User: The target is a bacterial MaoC family dehydratase, possibly just one domain of it: MYSREASMITKRIPHGLMYEDFEPGRQFRHHWARTFNDADATAYSAMTLQYNPIYFSAPHAAAAGYDGIPVHPMFVFATTVGLSVEDLSEAGGPFLGVEDVIFQQAVFPGDTISAHSVVTSRRATESRPGWGVVEWHTRALNQRGEPVIEFRRRNLSRMRSIPQQVAS

The starting design is a 68-residue minibinder: HLFPRLNSKQVVALMMSIFRRVLRTLGYSDDEITEIAKAAYDSQVEAGGEESDFAKVSFEEILDFYNQ

Structure prediction before any mutation:
């Protein structure tokens, strides 16, 4: 659709939601899902040098009580963040941090995860006019609907307009 | 839960540790890794300011917490 600002923006209109779109309590069911494969799980350990052998050695995984080699929990975490980006952070606000990362169950090659989020808070910040802090609580579920991982993430999110006090 | 809970400082330290390990896999020397990681850390602090979890942990603390 073509707007009156389109001639100034013959380039692309920015994609992604912004601060005003993140009312606390708003929920998102993220559109994509990820199926893990054997190669992805093994390559993650090799690339990151995260050499806990549970995550790349079948005898070590079996000794730890797993039926197969589980996907590394940090790869599951990174994948879950990635599933949320289109809805939460595609507009490009700076990442601030993540906390309360809880790993709820192992993920194996052949499993599929999907994610959903809720806005837990937002607030303006004096140090960054035109930006606010938004926090989301994200959870991933496997293909059986069972919880896999959850965490809270914060970004700066750009405002479309800076709130102003209106004199009446 | 079957896995540990991570707080914000642990997440920062872990993310920086993984980043440094990936650089080693790509063939960077220890000195190069430290320099690149410091630049990335400084960029995160600058981008988020006092709101950034990176601002809550010094680079020296990150190196001590999970040295590669």
């Amino acid at each position: 659709m073509y707007s009156r600002e389109a001639s100034m923006i013959t380039k692309r209109i920015p994609h992604g939601l912004m601060y005003e779109d993140f009312e606390p309590g708003r929920q998102f069911r993220h559109h994509w899902a990820r199926t893990f494969n054997d190669a992805d799980a093994t390559a993650y350990s090799a690339m990151t040098l995260q050499y806990n052998p549970i995550y790349f050695s079948a005898p070590h995984a079996a000794a730890a009580g797993y039926d197969g080699i589980p996907v590394h929990p940090m790869f599951v975490f990174a994948t879950t963040v990635g599933l949320s980006v289109e809805d939460l952070s595609e507009a490009g606000g700076p990442f601030l941090g993540v906390e309360d990362v809880i790993f709820q169950q192992a993920v194996f090659p052949g499993d599929t995860i999907s994610a959903h989020s809720v806005v837990t808070s937002r607030r303006a910040t004096e140090s960054r006019p035109g930006w606010g802090v938004v926090e989301w609580h994200t959870r991933a579920l496997n293909q059986r609907g069972e919880p896999v991982i959850e965490f809270r993430r914060r970004n700066l999110s750009r405002m479309r307009s800076i709130p102003q006090q209106v004199a009446s | 839960h079957l896995f540990p809970r991570l707080n914000s400082k642990q997440v920062v330290a872990l993310m920086m540790s993984i980043f440094r390990r990936v650089l080693r896999t790509l063939g960077y020397s220890d000195d190069e890794i430290t320099e690149i990681a410091k630049a990335a850390y400084d960029s995160q602090v600058e981008a988020g300011g006092e709101e950034s979890d990176f601002a809550k942990v010094s680079f020296e603390e990150i190196l001590d917490f999970y040295n590669q």

What is the site like?

Reply: It spans a target strand from Leu96 to Phe103, its flanking loops, a patch around Met47, Thr48 and Met74, and several arginines. All structures and outcomes here are computed, not measured. Each mutant is compared with the parent, the best binder design so far.

User: Binder Ile18, in the first helix, rests against target Thr48, Gln50 and Met74. Would I18L make a stronger or weaker binder?

Reply: Much weaker, in the prediction. No reliable pose emerges. Leucine is equally large but branches differently, so this spot may be selective for shape.

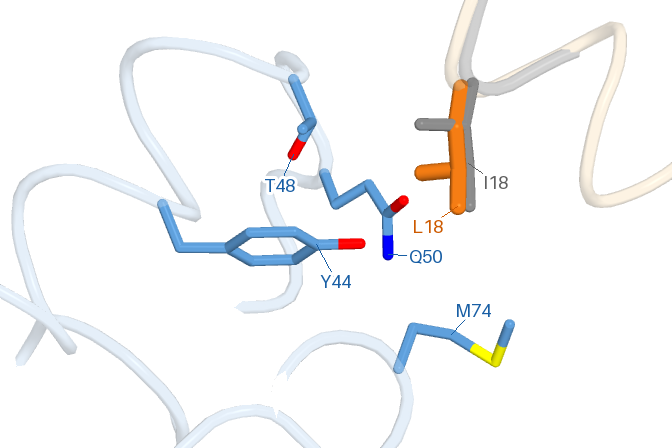
I18L laid onto the parent's pose, with the old side chain gray, the new one orange, and target Tyr44, Thr48, Gln50 and Met74 blue. Here and below, any dashes link polar atoms that lie close in one sampled model; the text follows the consensus of the predictions, so the two can differ.

User: Binder Arg20 and Tyr41, in the first and second helices, have no steady target contact. Does R20M+Y41H hurt binding?

Reply: No, it is predicted to help greatly, and this becomes the parent. Neither new residue holds a contact, but binder Ser8 now meets target Glu99, while binder Arg21 loses its hydrogen bond to target Leu49's backbone. The contacts don't explain the gain, and neither mutation can be credited alone.

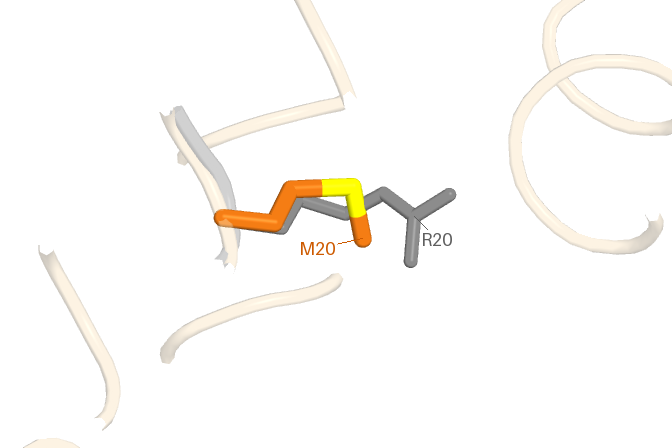
R20M, with no target residue close enough to draw.

User: Arg5, in the binder's opening loop, lies against target Ile102. Does R5Y tend to improve or spoil binding?

Reply: It tends to spoil predicted binding badly. The binder cannot be placed confidently, perhaps because a rigid ring fits poorly beside the target strand.

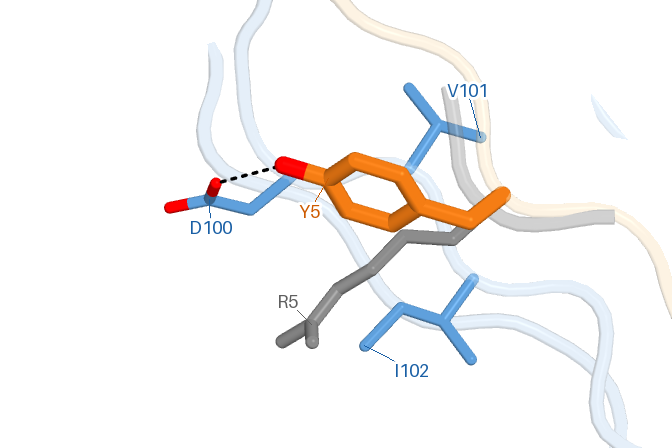
R5Y with target Asp100, Val101 and Ile102.

User: In the first helix, binder Arg21 touches target Thr48 and Leu49, and binder Thr25 touches target Met47 and hydrogen-bonds to its backbone. Would R21L+T25F bind better or worse than the parent?

Reply: Far worse, as modelled. The leucine keeps only target Thr48, and the phenylalanine touches Met47 without the hydrogen bond. Binder Val22 and Arg24 also lose contacts. Removing the hydroxyl may loosen this end of the helix, though either mutation could be responsible.

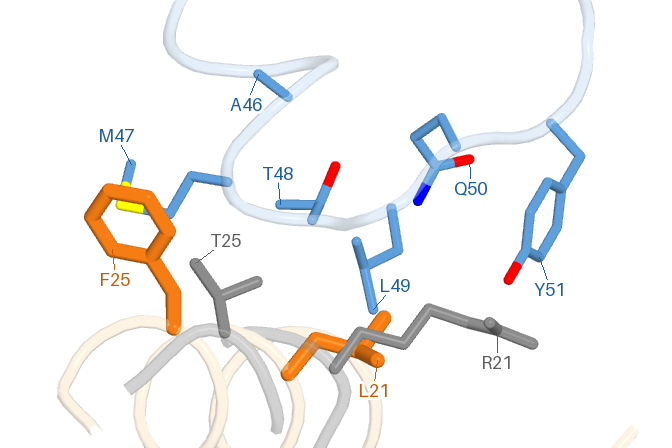
R21L+T25F with target Ala46 through Tyr51.

User: Back at binder Arg5, against target Ile102, would you call R5V stronger or weaker?

Reply: Much weaker by prediction, with no dependable pose. Valine branches right beside the backbone, which may not suit this loop.

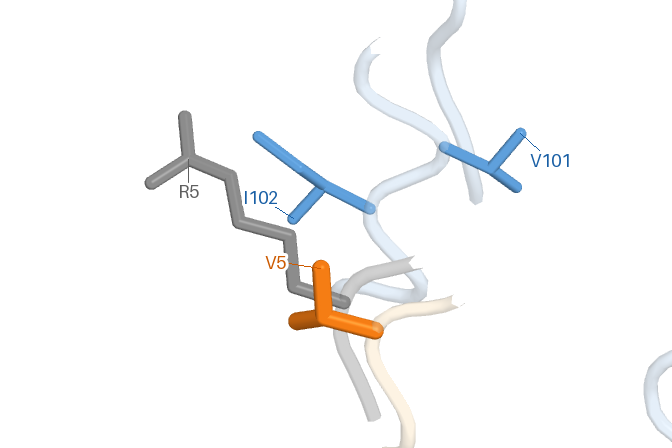
R5V with target Val101 and Ile102.

User: Gln44, in the binder's second helix, only grazes target Phe95. Does Q44V hurt binding?

Reply: No, predicted binding is essentially unchanged, so the parent stays. Valine also just brushes the ring, probably too lightly for its hydrophobicity to pay. Binder Asp53 loses a hydrogen bond to target Val98's backbone, at no evident cost.

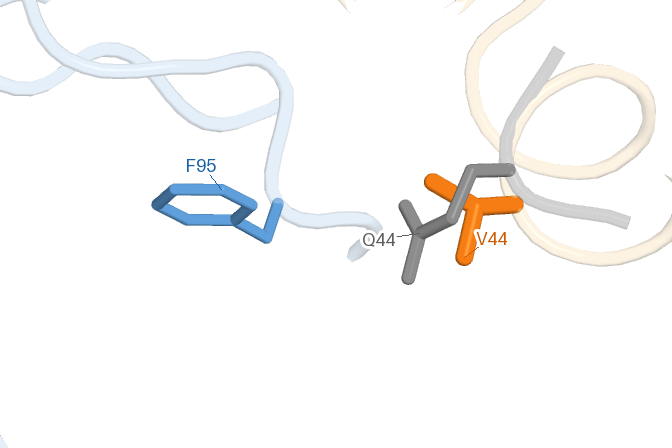
Q44V with target Phe95.

User: Ala13, in the binder's first helix, has no lasting target contact. Tell me whether A13L tends to improve or spoil binding.

Reply: It tends to improve predicted binding, and joins R20M+Y41H in the parent. Leucine makes no steady contact either, and binder Asp53 stops packing against target Leu96. The contacts don't account for the gain; an effect on the binder's own fold is possible.

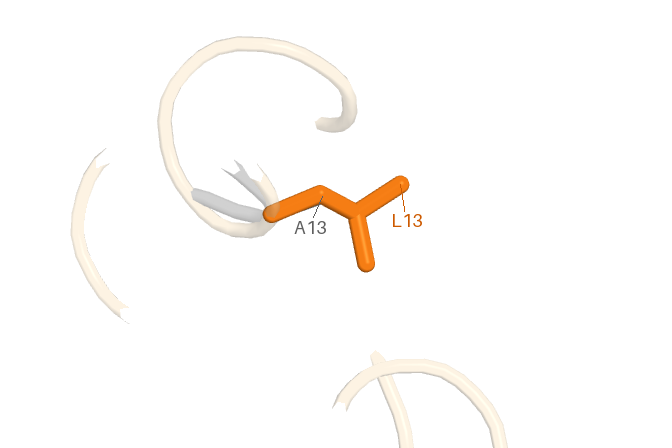
A13L, with no target residue near enough to show.

User: Phe54, in a binder loop, sits against target Phe95. Would F54L bind better or worse than the parent?

Reply: Worse, by prediction. Leucine has no steady hold on the target, and binder Val11 loses target Val98. The larger ring is probably needed to reach its aromatic partner.

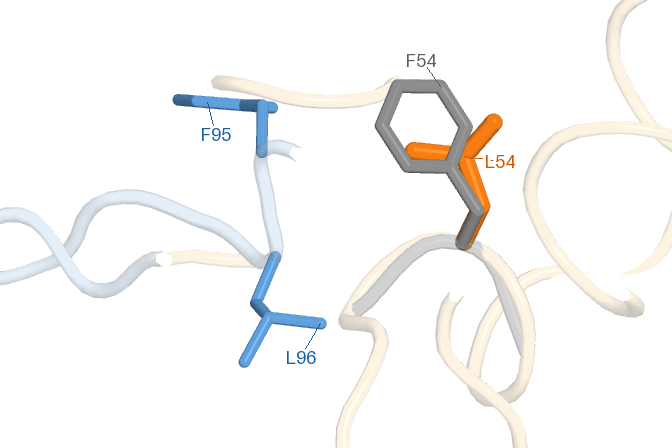
F54L with target Phe95 and Leu96.

User: If R5W replaces the binder arginine beside target Ile102, is the result stronger or weaker?

Reply: Expected binding is far weaker, and the pose is uncertain. As with tyrosine and valine, this loop seems to accommodate rings and early branching poorly.

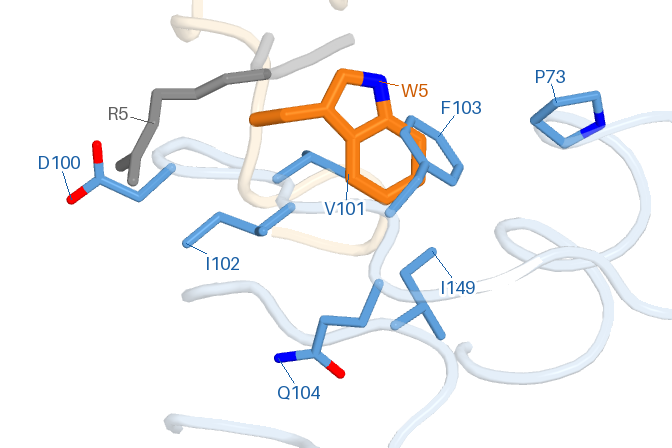
R5W laid onto the parent's pose, with target Pro73, Asp100 through Gln104, and Ile149.

User: Met15, in the binder's first helix, touches target Phe95. Does M15F hurt binding?

Reply: Yes, it hurts predicted binding. The new ring finds no steady partner, although binder Val11 gains target Phe77 and binder Asp53 regains target Leu96. Flexible methionine probably settles where a rigid ring cannot.

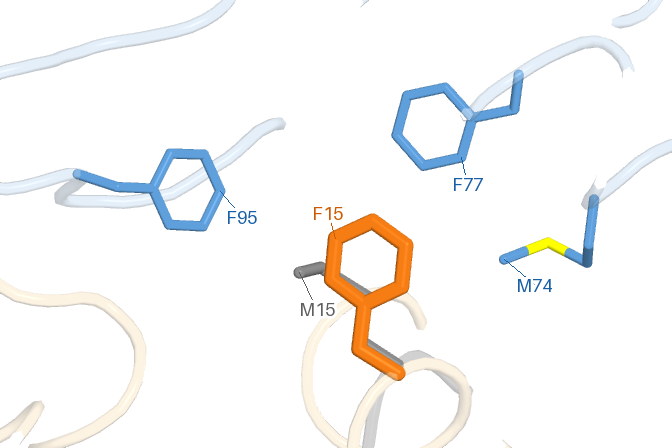
M15F with target Met74, Phe77 and Phe95.

User: In the binder's loops, Phe3 lies along target Phe103 through Ala106. Binder Glu51 touches target Leu96 and Val133, forms a salt bridge with Arg123, and hydrogen-bonds through its backbone to Arg154. Does F3H+E51R tend to improve or spoil binding?

Reply: It is predicted to spoil it severely, leaving no trustworthy pose. The new arginine probably repels target Arg123, and histidine offers less hydrophobic surface, but their effects can't be separated.

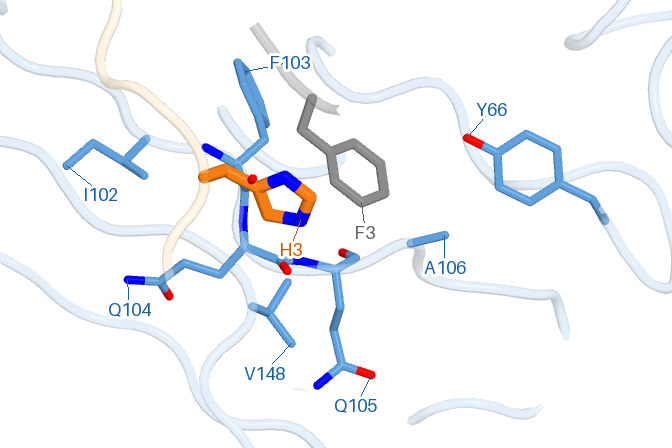
F3H laid onto the parent's pose, with target Tyr66, Ile102 through Ala106, and Val148.

User: Starting from those same contacts, would F3Y+E51D bind better or worse than the parent?

Reply: Far worse, as computed. Tyrosine adds a hydrogen bond to target Gln104's backbone but loses Ala106. Aspartate keeps the salt bridge and adds a hydrogen bond to target Thr125 but loses Leu96. The new polar bonds may not repay the lost packing, though neither mutation is tested alone.

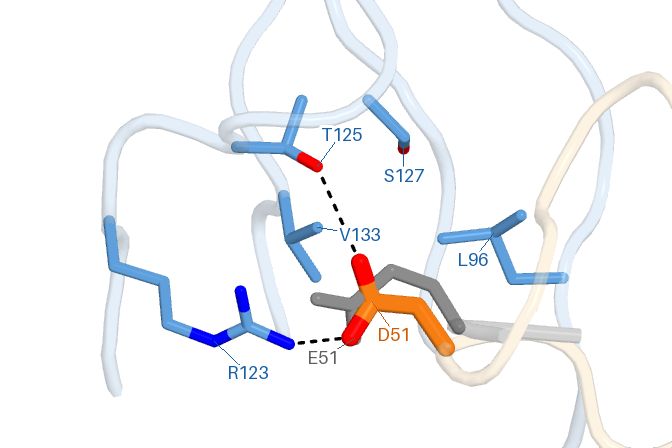
E51D with target Leu96, Arg123, Thr125, Ser127 and Val133.

User: Binder loop residue Leu6 pairs its backbone with target Asp100 and Val101, and touches Val101 and Phe103. Binder Gly48, in the second helix, skims target Leu96, Arg128 and Leu156. Would L6I+G48V be stronger or weaker?

Reply: Much weaker, in the prediction. Isoleucine keeps the packing but loses the backbone bond to target Asp100. Valine meets target Leu96, and binder Gln44 gains a hydrogen bond to target Phe95's backbone. However, binder Glu46 loses its bond to target Arg128, and binder Glu51 loses target Val133. Either branched replacement may push the backbone out of position.

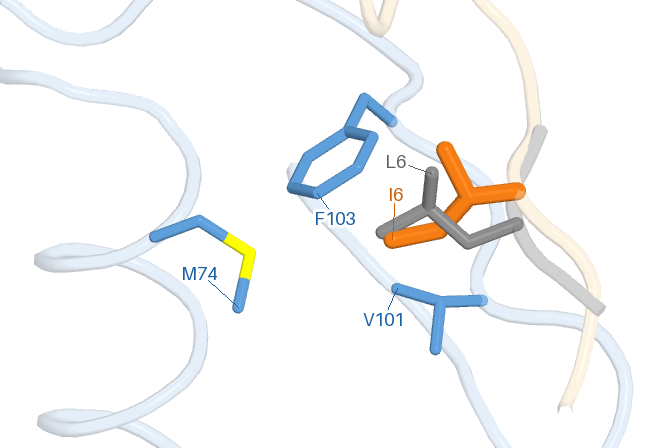
L6I with target Met74, Val101 and Phe103.

User: Does L6Q, at that same binder leucine against target Val101 and Phe103, hurt binding?

Reply: Yes, predicted binding suffers greatly, with no convincing pose. A polar amide probably sits badly among these hydrophobic side chains.

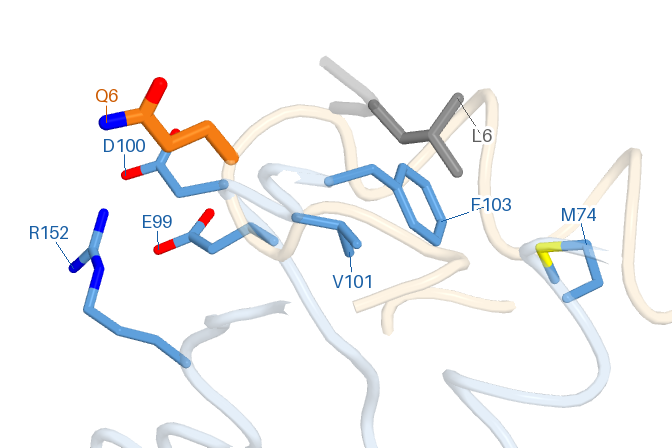
L6Q laid onto the parent's pose, with target residues including Met74, Asp100, Val101 and Phe103.

User: Arg24, in the binder's first helix, leans on target Leu49. Does R24K tend to improve or spoil binding?

Reply: It seems to do neither in the prediction, so the parent stays. Lysine keeps the contact, plausibly through a similar hydrocarbon stem.

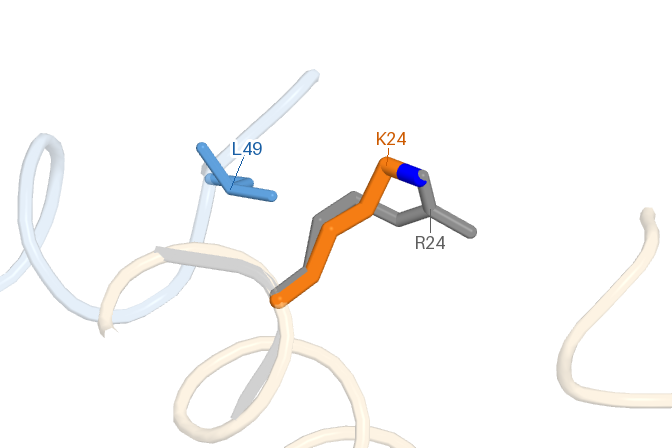
R24K with target Leu49.

User: Binder Arg5 touches target Ile102, and binder Arg21 now touches target Thr48 and Tyr51. Would R5A+R21A bind better or worse than the parent?

Reply: Neither; modelled binding is about the same, and the parent is kept. Binder Ala5 just brushes target Val101, and binder Ala21 touches target Thr48 and Leu49. Binder Leu2 gains target Gln104 and Gln105, and binder Asp53 gains target Leu96. Neither arginine appears essential, so the other position 5 results probably reflect the shapes introduced, though compensation within this pair is possible.

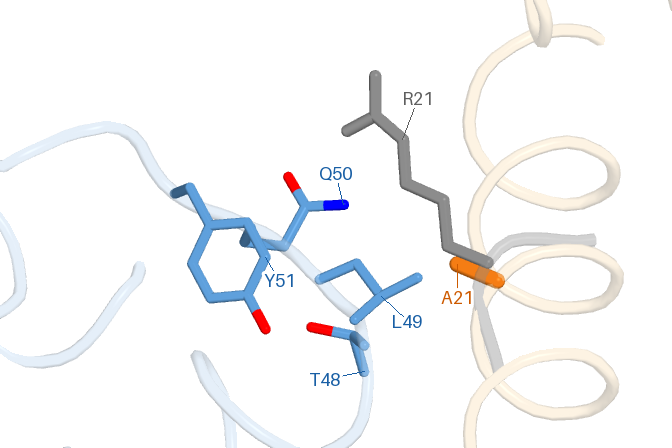
R21A with target Thr48 through Tyr51.

User: Binder loop residue Ser52 hardly reaches target Leu96. Would S52V give a stronger or weaker binder?

Reply: A far weaker one is predicted, without a reliable pose. So faint a contact doesn't explain that. Valine may distort the loop between binder Glu51 and Asp53, which both grip the target.

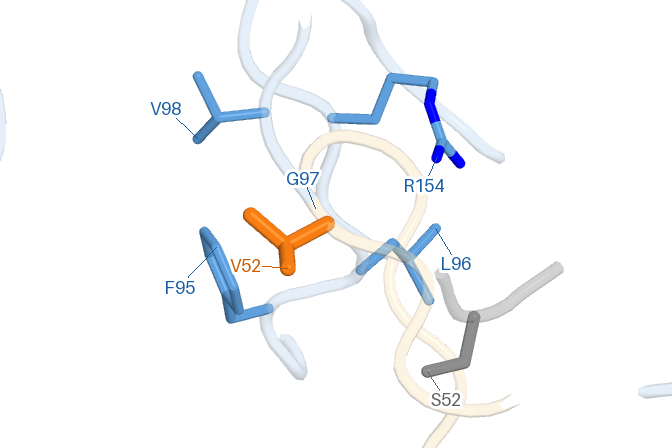
S52V laid onto the parent's pose, with target Phe95 through Val98 and Arg154.

User: Returning to binder Arg24, on target Leu49, does R24V hurt binding?

Reply: No, computed binding is essentially unchanged, and the parent stays. Valine keeps the contact, while binder Arg21 loses target Tyr51. Position 24 seems not to need a charge.

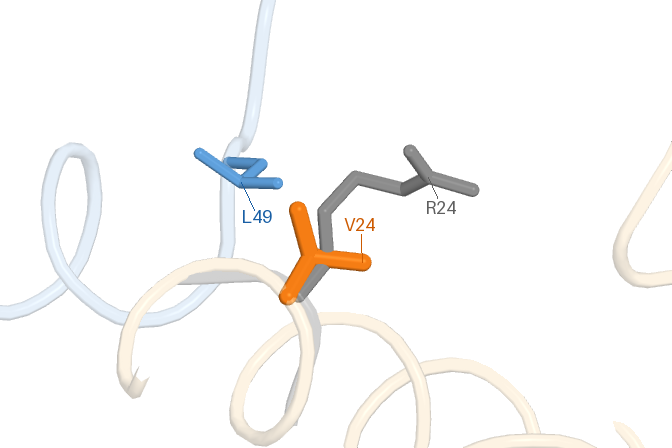
R24V with target Leu49.

User: Which design ranks best overall?

Reply: A13L+R20M+Y41H, predicted to bind far better than the start, with a confidently modelled interface: HLFPRLNSKQVVLLMMSIFMRVLRTLGYSDDEITEIAKAAHDSQVEAGGEESDFAKVSFEEILDFYNQ

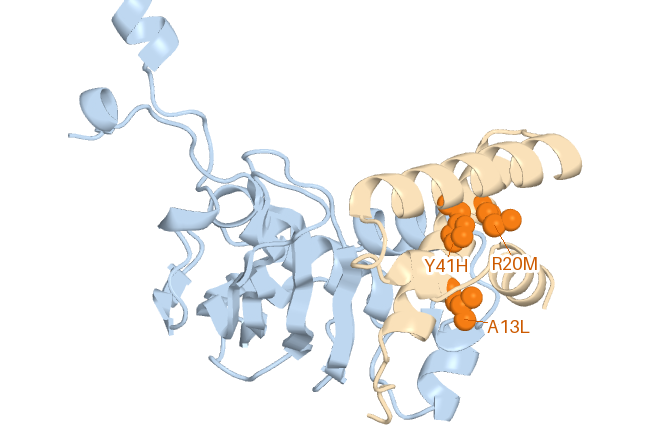
The whole final complex, with the target pale blue, the binder pale orange, and side chains that differ from the start as orange spheres.

User: What does this target want from a binder?

Reply: The predictions favor backbone pairing with the target strand, through binder Leu6 and Asp53, supported by closely fitted hydrophobic side chains. That means leucine at 6 against target Val101 and Phe103, isoleucine at 18 against target Thr48 and Met74, and flexible Met15 and aromatic Phe54 against target Phe95.

They also favor keeping the binder's acidic Glu51 and Asp53 opposite target Arg123 and Arg154, along with its Phe3 ring and Thr25 hydroxyl, though that evidence comes from paired mutations or contacts alone. Binder Leu13 and the Met20 and His41 pair are favored despite making no steady contact, while positions 24 and 44 tolerate the changes tried.

On the binder, the predictions argue against aromatics or valine at 5, a polar side chain at 6, valine at 52, and probably a positive charge at 51. At closely packed positions, even a swap as mild as isoleucine to leucine can carry a large predicted cost.